The binder covers a patch of the Clostridium arginine repressor made of β-strands and their connecting loops, with helices at the margins. The surface mixes aromatic and aliphatic side chains with polar and charged ones.

Target sequence: MYYINSKQEKILESINKFGCMTYDQIKKLNKISDLDKQIKTLIRQRKLKVIQDNIYVPIGIREVNRKILKAIDIYIYLISADKEISIEWCTLNKFPFEMSFFRNGKVFDVAVIESGEELIYSAAINRSTAERIIIVIDNEDQIEKIKINEKVKYCTVKDGAVIFL

Starting binder, an 84-residue helical miniprotein: GDDEEEEEDEEQIEEYEEEIEELIEEIISLAEGHPKLLFEFRRTLRRLRSSDGSGSKKGKRRKLYKILIFARWFLDELKRLLGQ

Predicted structure:
């Protein structure tokens, strides 16, 4: 392993944890004043790469699950200073959820439902064990098509901006 | 969830229990020589196992799901820490 500094370790930990991140997401989660320099060094050293213009991934990744990017935005929104939500940890999850986080002995599950996926995701979520569900949608018209038995919270994510409905 | 879904709960309970056992075995093996990490794992696992142990299958399924998510997370963090 090449020597990497503590700033670079933080960047790589984040990207390896989620599998993909945008520059803005890396910036929001890591308080690094010279982030541009650190990322350029990591790319030059072939520790990470950029795909599709703005998505940073570990070496060897050819495709990204863009739903994870929206789930990361939910995580960032929740831990922001404005919201002061204490999250003990978060981790990727399996279909129908992209991410789960743990707070005060409770699991919160995030699902990202794109237009046309409402019935498939509704059925999968209803078979799941999830209790505290955040549903990311593209537009409010989807809500009437989503048939989930548990009470859920809907939100949209546009350009990193999270709005709960 | 109504009464007709209790057989799905049992099937999921069995699946969760099996995966949890495999995860615990892997975590213990990987954390050999790291007693503080193993202590933290066992302490949290004990707390989750003792919480909300309702007699219903739905309540048991929910408890096992929490344990499963914790164990998956802990194994992933352990692998990152140990360079695997």
């Amino acid at each position: 392993m090449y020597y990497i500094n503590s700033k670079q370790e933080k960047i790589l930990e984040s990207i390896n944890k989620f599998g993909c991140m945008t520059y803005d997401q890396i910036k929001k989660l890591n308080k690094i004043s010279d982030l541009d320099k650190q990322i350029k060094t990591l790319i030059r050293q072939r520790k990470l790469k950029v795909i599709q213009d703005n998505i940073y991934v570990p070496i060897g990744i050819r495709e990204v699950n863009r739903k994870i990017l929206k789930a990361i935005d939910i995580y960032i929104y929740l831990i922001s200073a404005d919201k002061e939500i204490s999250i003990e940890w978060c981790t990727l999850n399996k279909f129908p959820f992209e991410m789960s986080f743990f707070r005060n002995g409770k699991v919160f599950d995030v699902a990202v439902i794109e237009s046309g996926e409402e019935l498939i995701y509704s059925a999968a979520i209803n078979r799941s064990t999830a209790e505290r569900i955040i549903i990311v949608i593209d537009n409010e018209d989807q809500i009437e098509k989503i048939k989930i038995n548990e009470k859920v919270k809907y939100c949209t994510v546009k350009d990193g901006a999270v709005i709960f409905l | 969830g109504d009464d007709e879904e209790e057989e799905e709960d049992e099937e999921q309970i069995e699946e969760y229990e099996e995966e949890i056992e495999e995860l615990i075995e892997e975590i213990i093996s990987l954390a050999e020589g790291h007693p503080k990490l193993l202590f933290e794992f066992r302490r949290t696992l004990r707390r989750l196992r003792s919480s909300d142990g309702s007699g219903s299958k739905k309540g048991k399924r929910r408890k096992l799901y929490k344990i499963l998510i914790f164990a998956r997370w802990f194994l992933d963090e352990l692998k990152r820490l140990l360079g695997q």

None of these binders has been made or assayed, and all structures and binding effects are predictions. Each variant is compared with the template, the best design up to that point.

## Variant 1: K66Y

The starting design has no reliable placement on the target, so K66, in binder helix 3, has no assignable contacts. Swapping it for aromatic tyrosine ranks lower. The placement stays uncertain and offers no explanation.

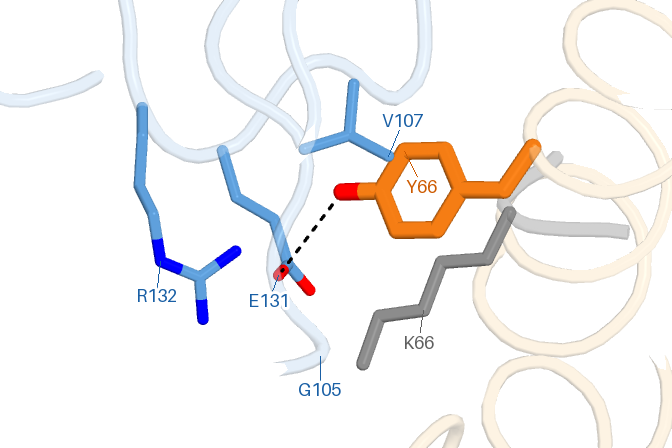
K66Y near target G105, V107 and E131, with the old side chain gray, the new one orange and target residues blue. Only one of the repeated predictions is pictured each time, with dashes for its possible hydrogen bonds; some don't hold up in repeat predictions, and the text doesn't count them.

## Variant 2: R62I and Y65F

These helix 3 swaps remove a positive charge and a hydroxyl, neither with a known partner. The variant underperforms in silico. It also fails to dock convincingly, and the two effects cannot be separated.

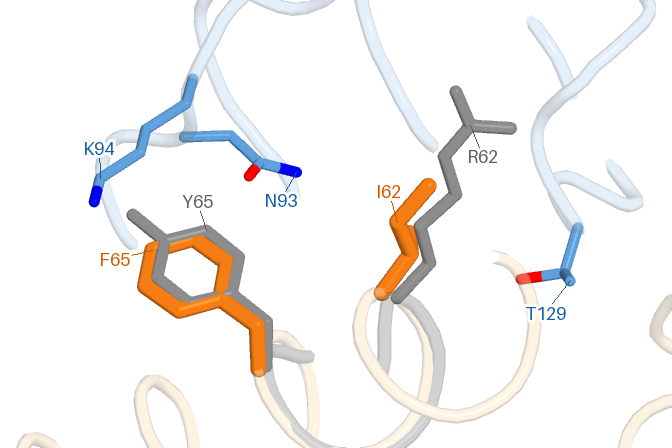
R62I and Y65F near target N93, K94 and T129, with the old binder laid onto the new pose.

## Variant 3: R80N

A short, neutral amide replaces R80, late in helix 3 and without defined contacts. The ranking is essentially unchanged, the pose remains unresolved, and the template stays.

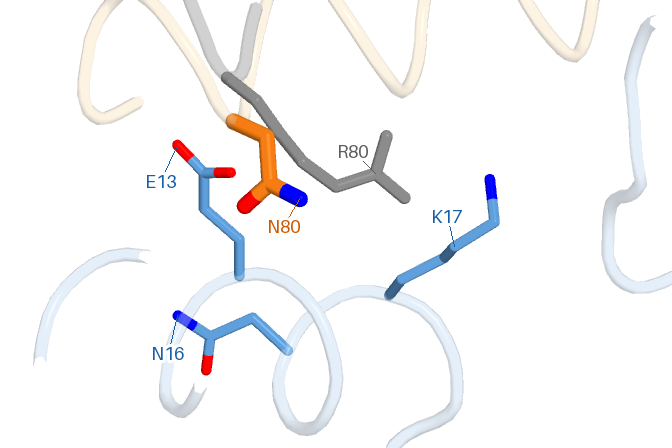
R80N near target E13, N16 and K17.

## Variant 4: K66L and R72K

In the still unplaced helix 3, one swap removes a charge and the other exchanges guanidinium for an amine. The pair comes out behind in the prediction, with no dependable interface to show why.

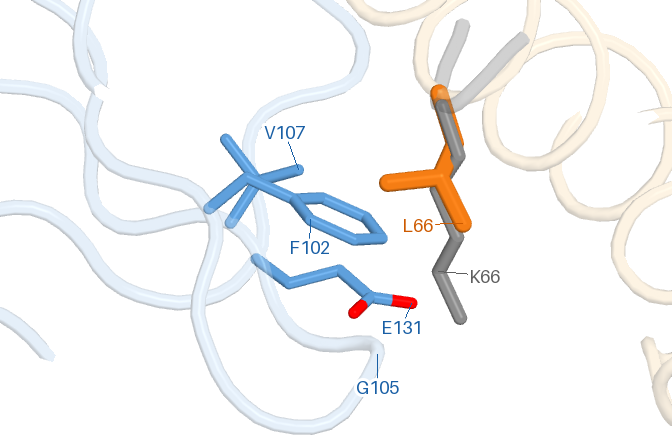
K66L near target F102, G105, V107 and E131.

## Variant 5: Q12D and E77I

Helix 1 gains an acid and helix 3 loses one, at positions with no established partners. Together the swaps are expected to hurt. Docking is again too uncertain to suggest a cause.

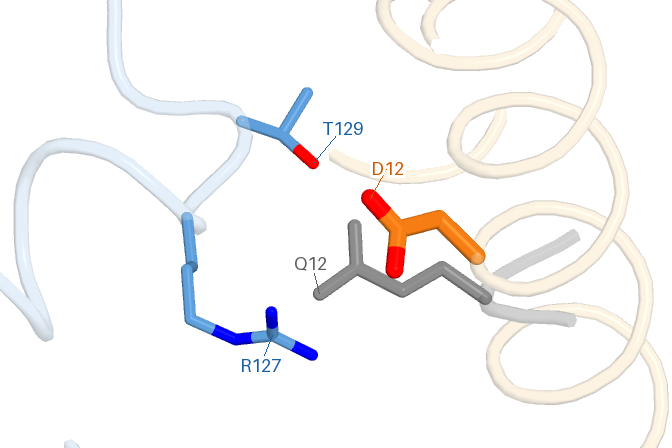
Q12D near target R127 and T129.

## Variant 6: E19H and R80Y

Rings replace two charged residues, in helices 1 and 3, whose contacts are unknown. This variant ranks below the starting design and likewise finds no trustworthy pose.

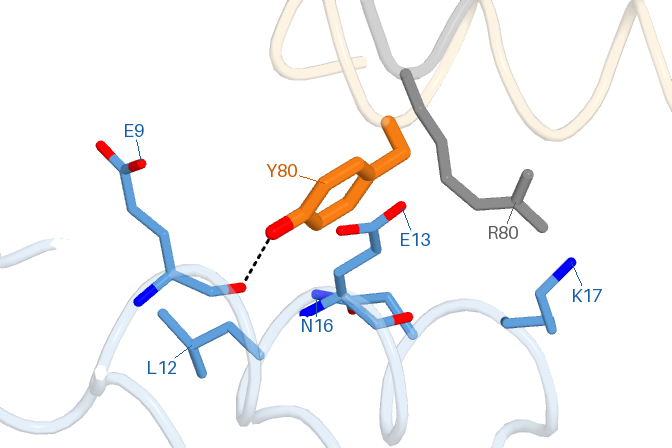
R80Y near target E9, L12, E13, N16 and K17.

## Variant 7: L64A

This swap trims a helix 3 leucine, with no assignable contacts, to a methyl group. The variant comes out far ahead in the prediction and becomes the template.

The binder now has a well-defined pose, with helix 3 lying across target W89, F102 and V107 and reaching the loop around T129. A64 itself makes no persistent contact with the target, so the benefit is probably indirect. The smaller, helix-favoring residue may let the binder's helices settle into a more suitable arrangement.

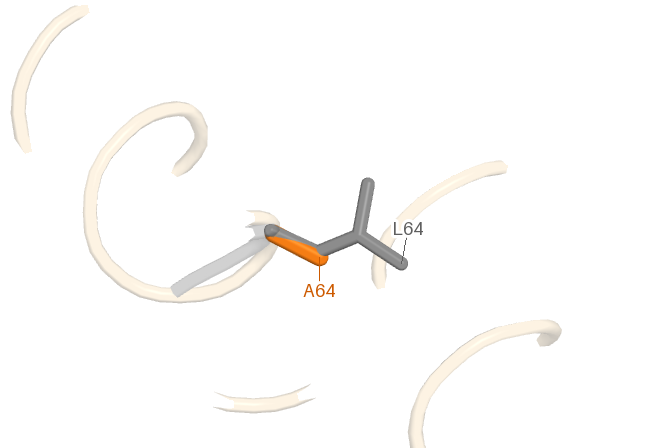
L64A, with no target residue close enough to be drawn.

## Variant 8: R62Q

Binder R62, in helix 3, rests against target T129 and E131 and forms salt bridges with E131 and E150. With glutamine here, the design ranks far lower.

Q62 keeps only the T129 contact, and binder R61 loses its hydrogen bond to the target R127 backbone. Binder K58 and K66 pair with E150 and E131 respectively, but evidently do not compensate. The two acids appear to favor a long, positive side chain at position 62.

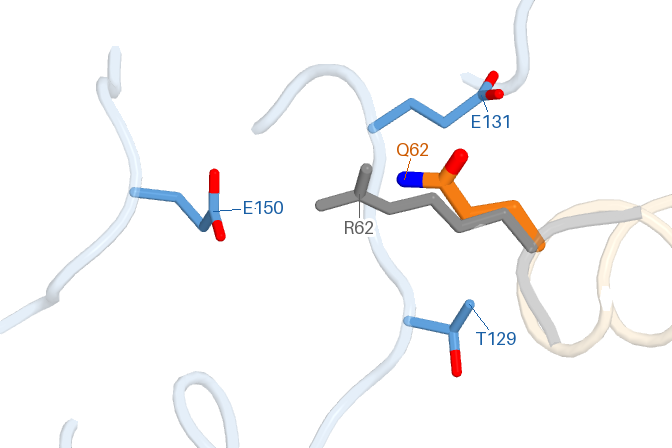
R62Q near target T129, E131 and E150.

## Variant 9: Y16A and R72K

Binder Y16, in helix 1, packs against and hydrogen-bonds to target T129. Binder R72 hydrogen-bonds to target N93 and lies against K94, despite their like charges. Swapping both is expected to hurt greatly.

The pose is no longer reliable. Alanine cannot supply tyrosine's ring or hydroxyl, but this variant alone cannot apportion the loss.

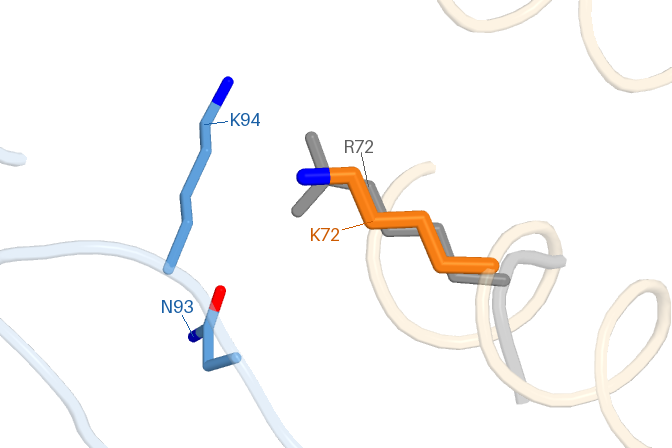
R72K near target N93 and K94.

## Variant 10: R72K

Here the arginine contacting target N93 and K94 is swapped alone. The variant underperforms the template by a wide margin in silico.

K72 only grazes target T91, N93 and K94, and the hydrogen bond is gone. Since charge is preserved, arginine's reach and hydrogen-bonding geometry probably matter. A pose survives here, suggesting that Y16A adds to the disruption in variant 9.

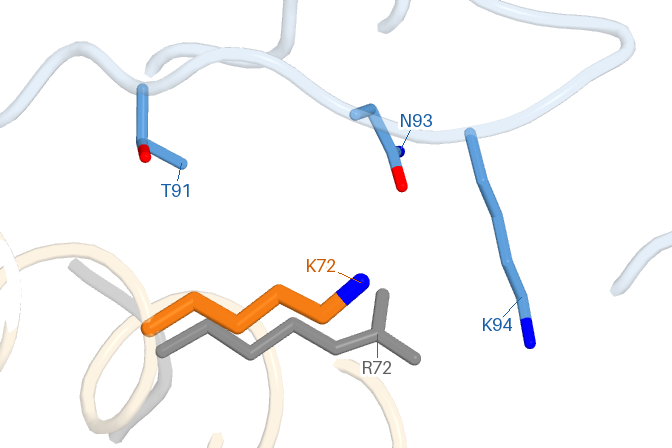
R72K near target T91, N93 and K94.

## Variant 11: Y16W and L48N

Binder Y16 contacts target T129 through packing and a hydrogen bond, while L48, in helix 2, just brushes target F102. The double swap falls far behind in the prediction.

No credible pose remains. Tryptophan may fit poorly where tyrosine sits, or polar asparagine may unsettle helix 2, but neither is tested alone.

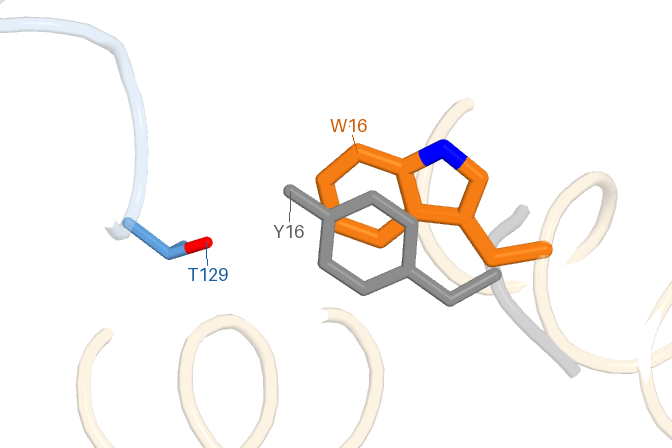
Y16W near target T129.

## Variant 12: R61Y and F70Y

In helix 3, R61 hydrogen-bonds to the target R127 backbone and to T129, which it also packs against. Binder F70 leans on target W89. Tyrosine at both positions ranks much lower.

The binder loses its defined placement. Removing arginine's hydrogen-bond donors and adding a hydroxyl to a nonpolar contact are both plausible causes.

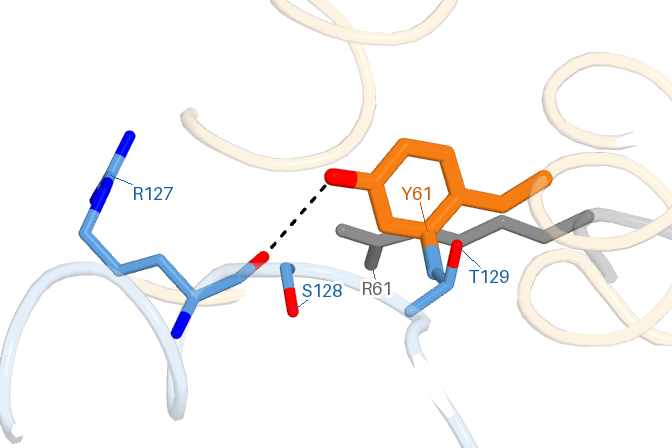
R61Y near target R127, S128 and T129.

## Variant 13: I69L and W73Y

Both helix 3 residues pack against target W89, and binder W73 also touches T91. The variant outperforms the template in silico and replaces it.

L69 keeps W89 and additionally reaches target V107, while Y73 retains both of tryptophan's partners. Leucine's different branching may fit this hydrophobic patch better, and a smaller ring appears sufficient at 73. Neither swap can be credited individually.

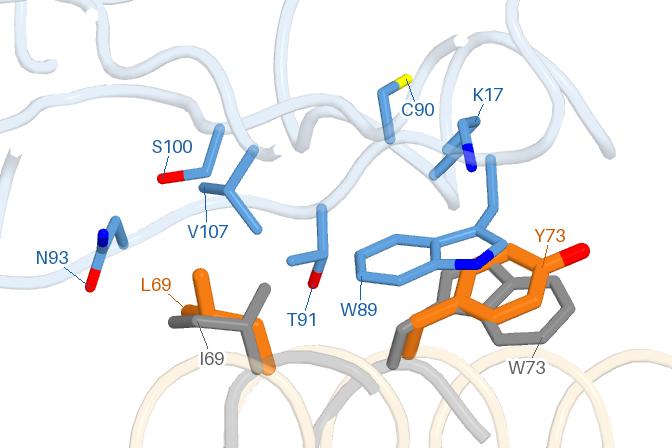
I69L and W73Y near target W89, T91 and V107.

## Variant 14: R61T and R72S

Short hydroxyl residues replace the binder arginines that hydrogen-bond to target R127 and T129 (R61) and N93 (R72). A large drop in rank follows.

T61 makes only marginal contact with target T129, as does S72 with T91, and binder Y16 stops packing against T129. A new salt bridge from binder E19 to target K94 does not rescue the design. Both replacements are probably too short to reach the loops effectively.

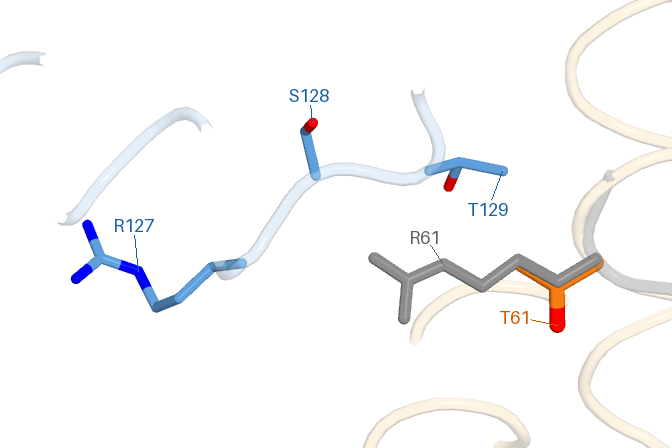
R61T near target R127, S128 and T129.

## Variant 15: L48Y and K66R

Binder L48 has only a glancing contact with target F102. Binder K66 packs against F102 and V107 and hydrogen-bonds to the G105 backbone. These swaps are expected to help, and both enter the template.

Y48 packs against F102 and hydrogen-bonds to target E88 and W89, while binder R47 gains a salt bridge with E88. R66 keeps lysine's packing but loses the backbone bond. Closer engagement of helix 2 is a likely explanation, although the swaps are not isolated.

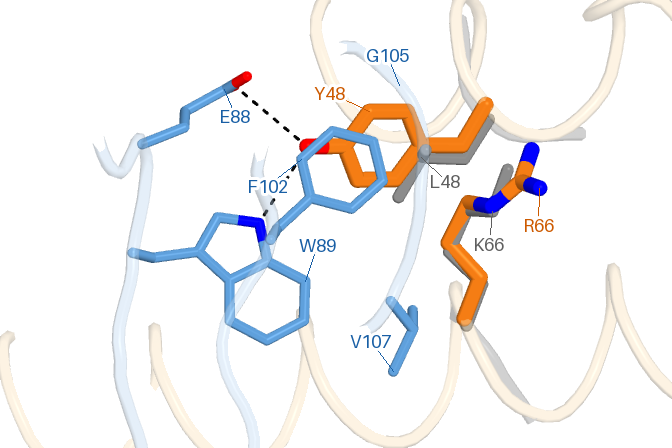
L48Y and K66R near target E88, W89, F102, G105 and V107.

## Variant 16: Y73D

Aspartate replaces the binder ring that lies against target W89 and T91. The variant ranks far lower and is not kept.

Its pose becomes uncertain. Tryptophan and tyrosine both pack here, so a short, charged side chain probably leaves the patch uncovered and is costly to bury.

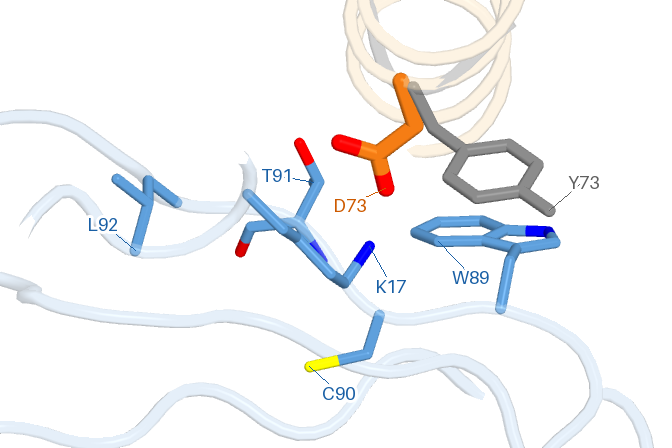
Y73D near target K17, W89 and T91, with the variant laid onto the earlier design's pose.

## Final design and target preferences

The best design is variant 15, carrying L48Y, L64A, K66R, I69L and W73Y. It ranks far above the start and has a confidently predicted interface.

Final sequence: GDDEEEEEDEEQIEEYEEEIEELIEEIISLAEGHPKLLFEFRRTLRRYRSSDGSGSKKGKRRKAYRILLFARYFLDELKRLLGQ

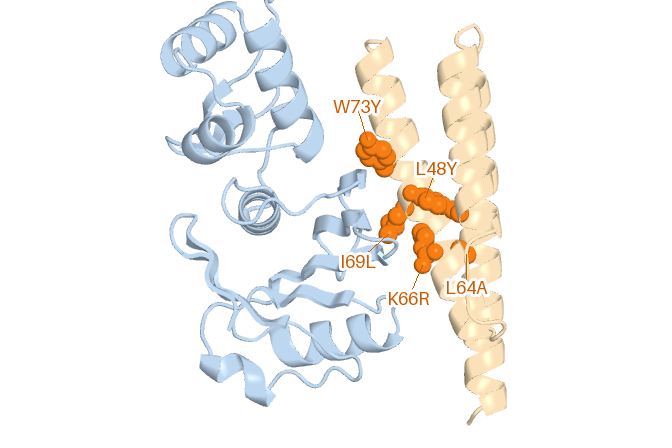
The final complex, with the target pale blue, the binder pale orange and side chains that differ from the start as orange spheres.

The predictions favor a hydrophobic center, with binder L69, F70 and an aromatic residue at 73 covering target W89. Beside it, the long side chain of binder R66 lies against target F102 and V107. Binder Y48 adds a ring against F102 and hydrogen bonds to E88 and W89. Away from the contacts, alanine is preferred to leucine at binder position 64.

Around this center, the models favor long polar side chains: binder R62 for target E131 and E150, R72 for N93, and, on evidence from paired swaps, R61 for the R127 backbone and T129. Binder Y16 hydrogen-bonds to target T129, and Y65 to N93 and D109. Salt bridges join binder R47 to target E88 and binder E77 to target K17. None of these last four binder residues is tested alone.

The predictions argue against neutralizing binder R62, putting an acid at 73, or shortening the loop-binding arginines, even to lysine at 72.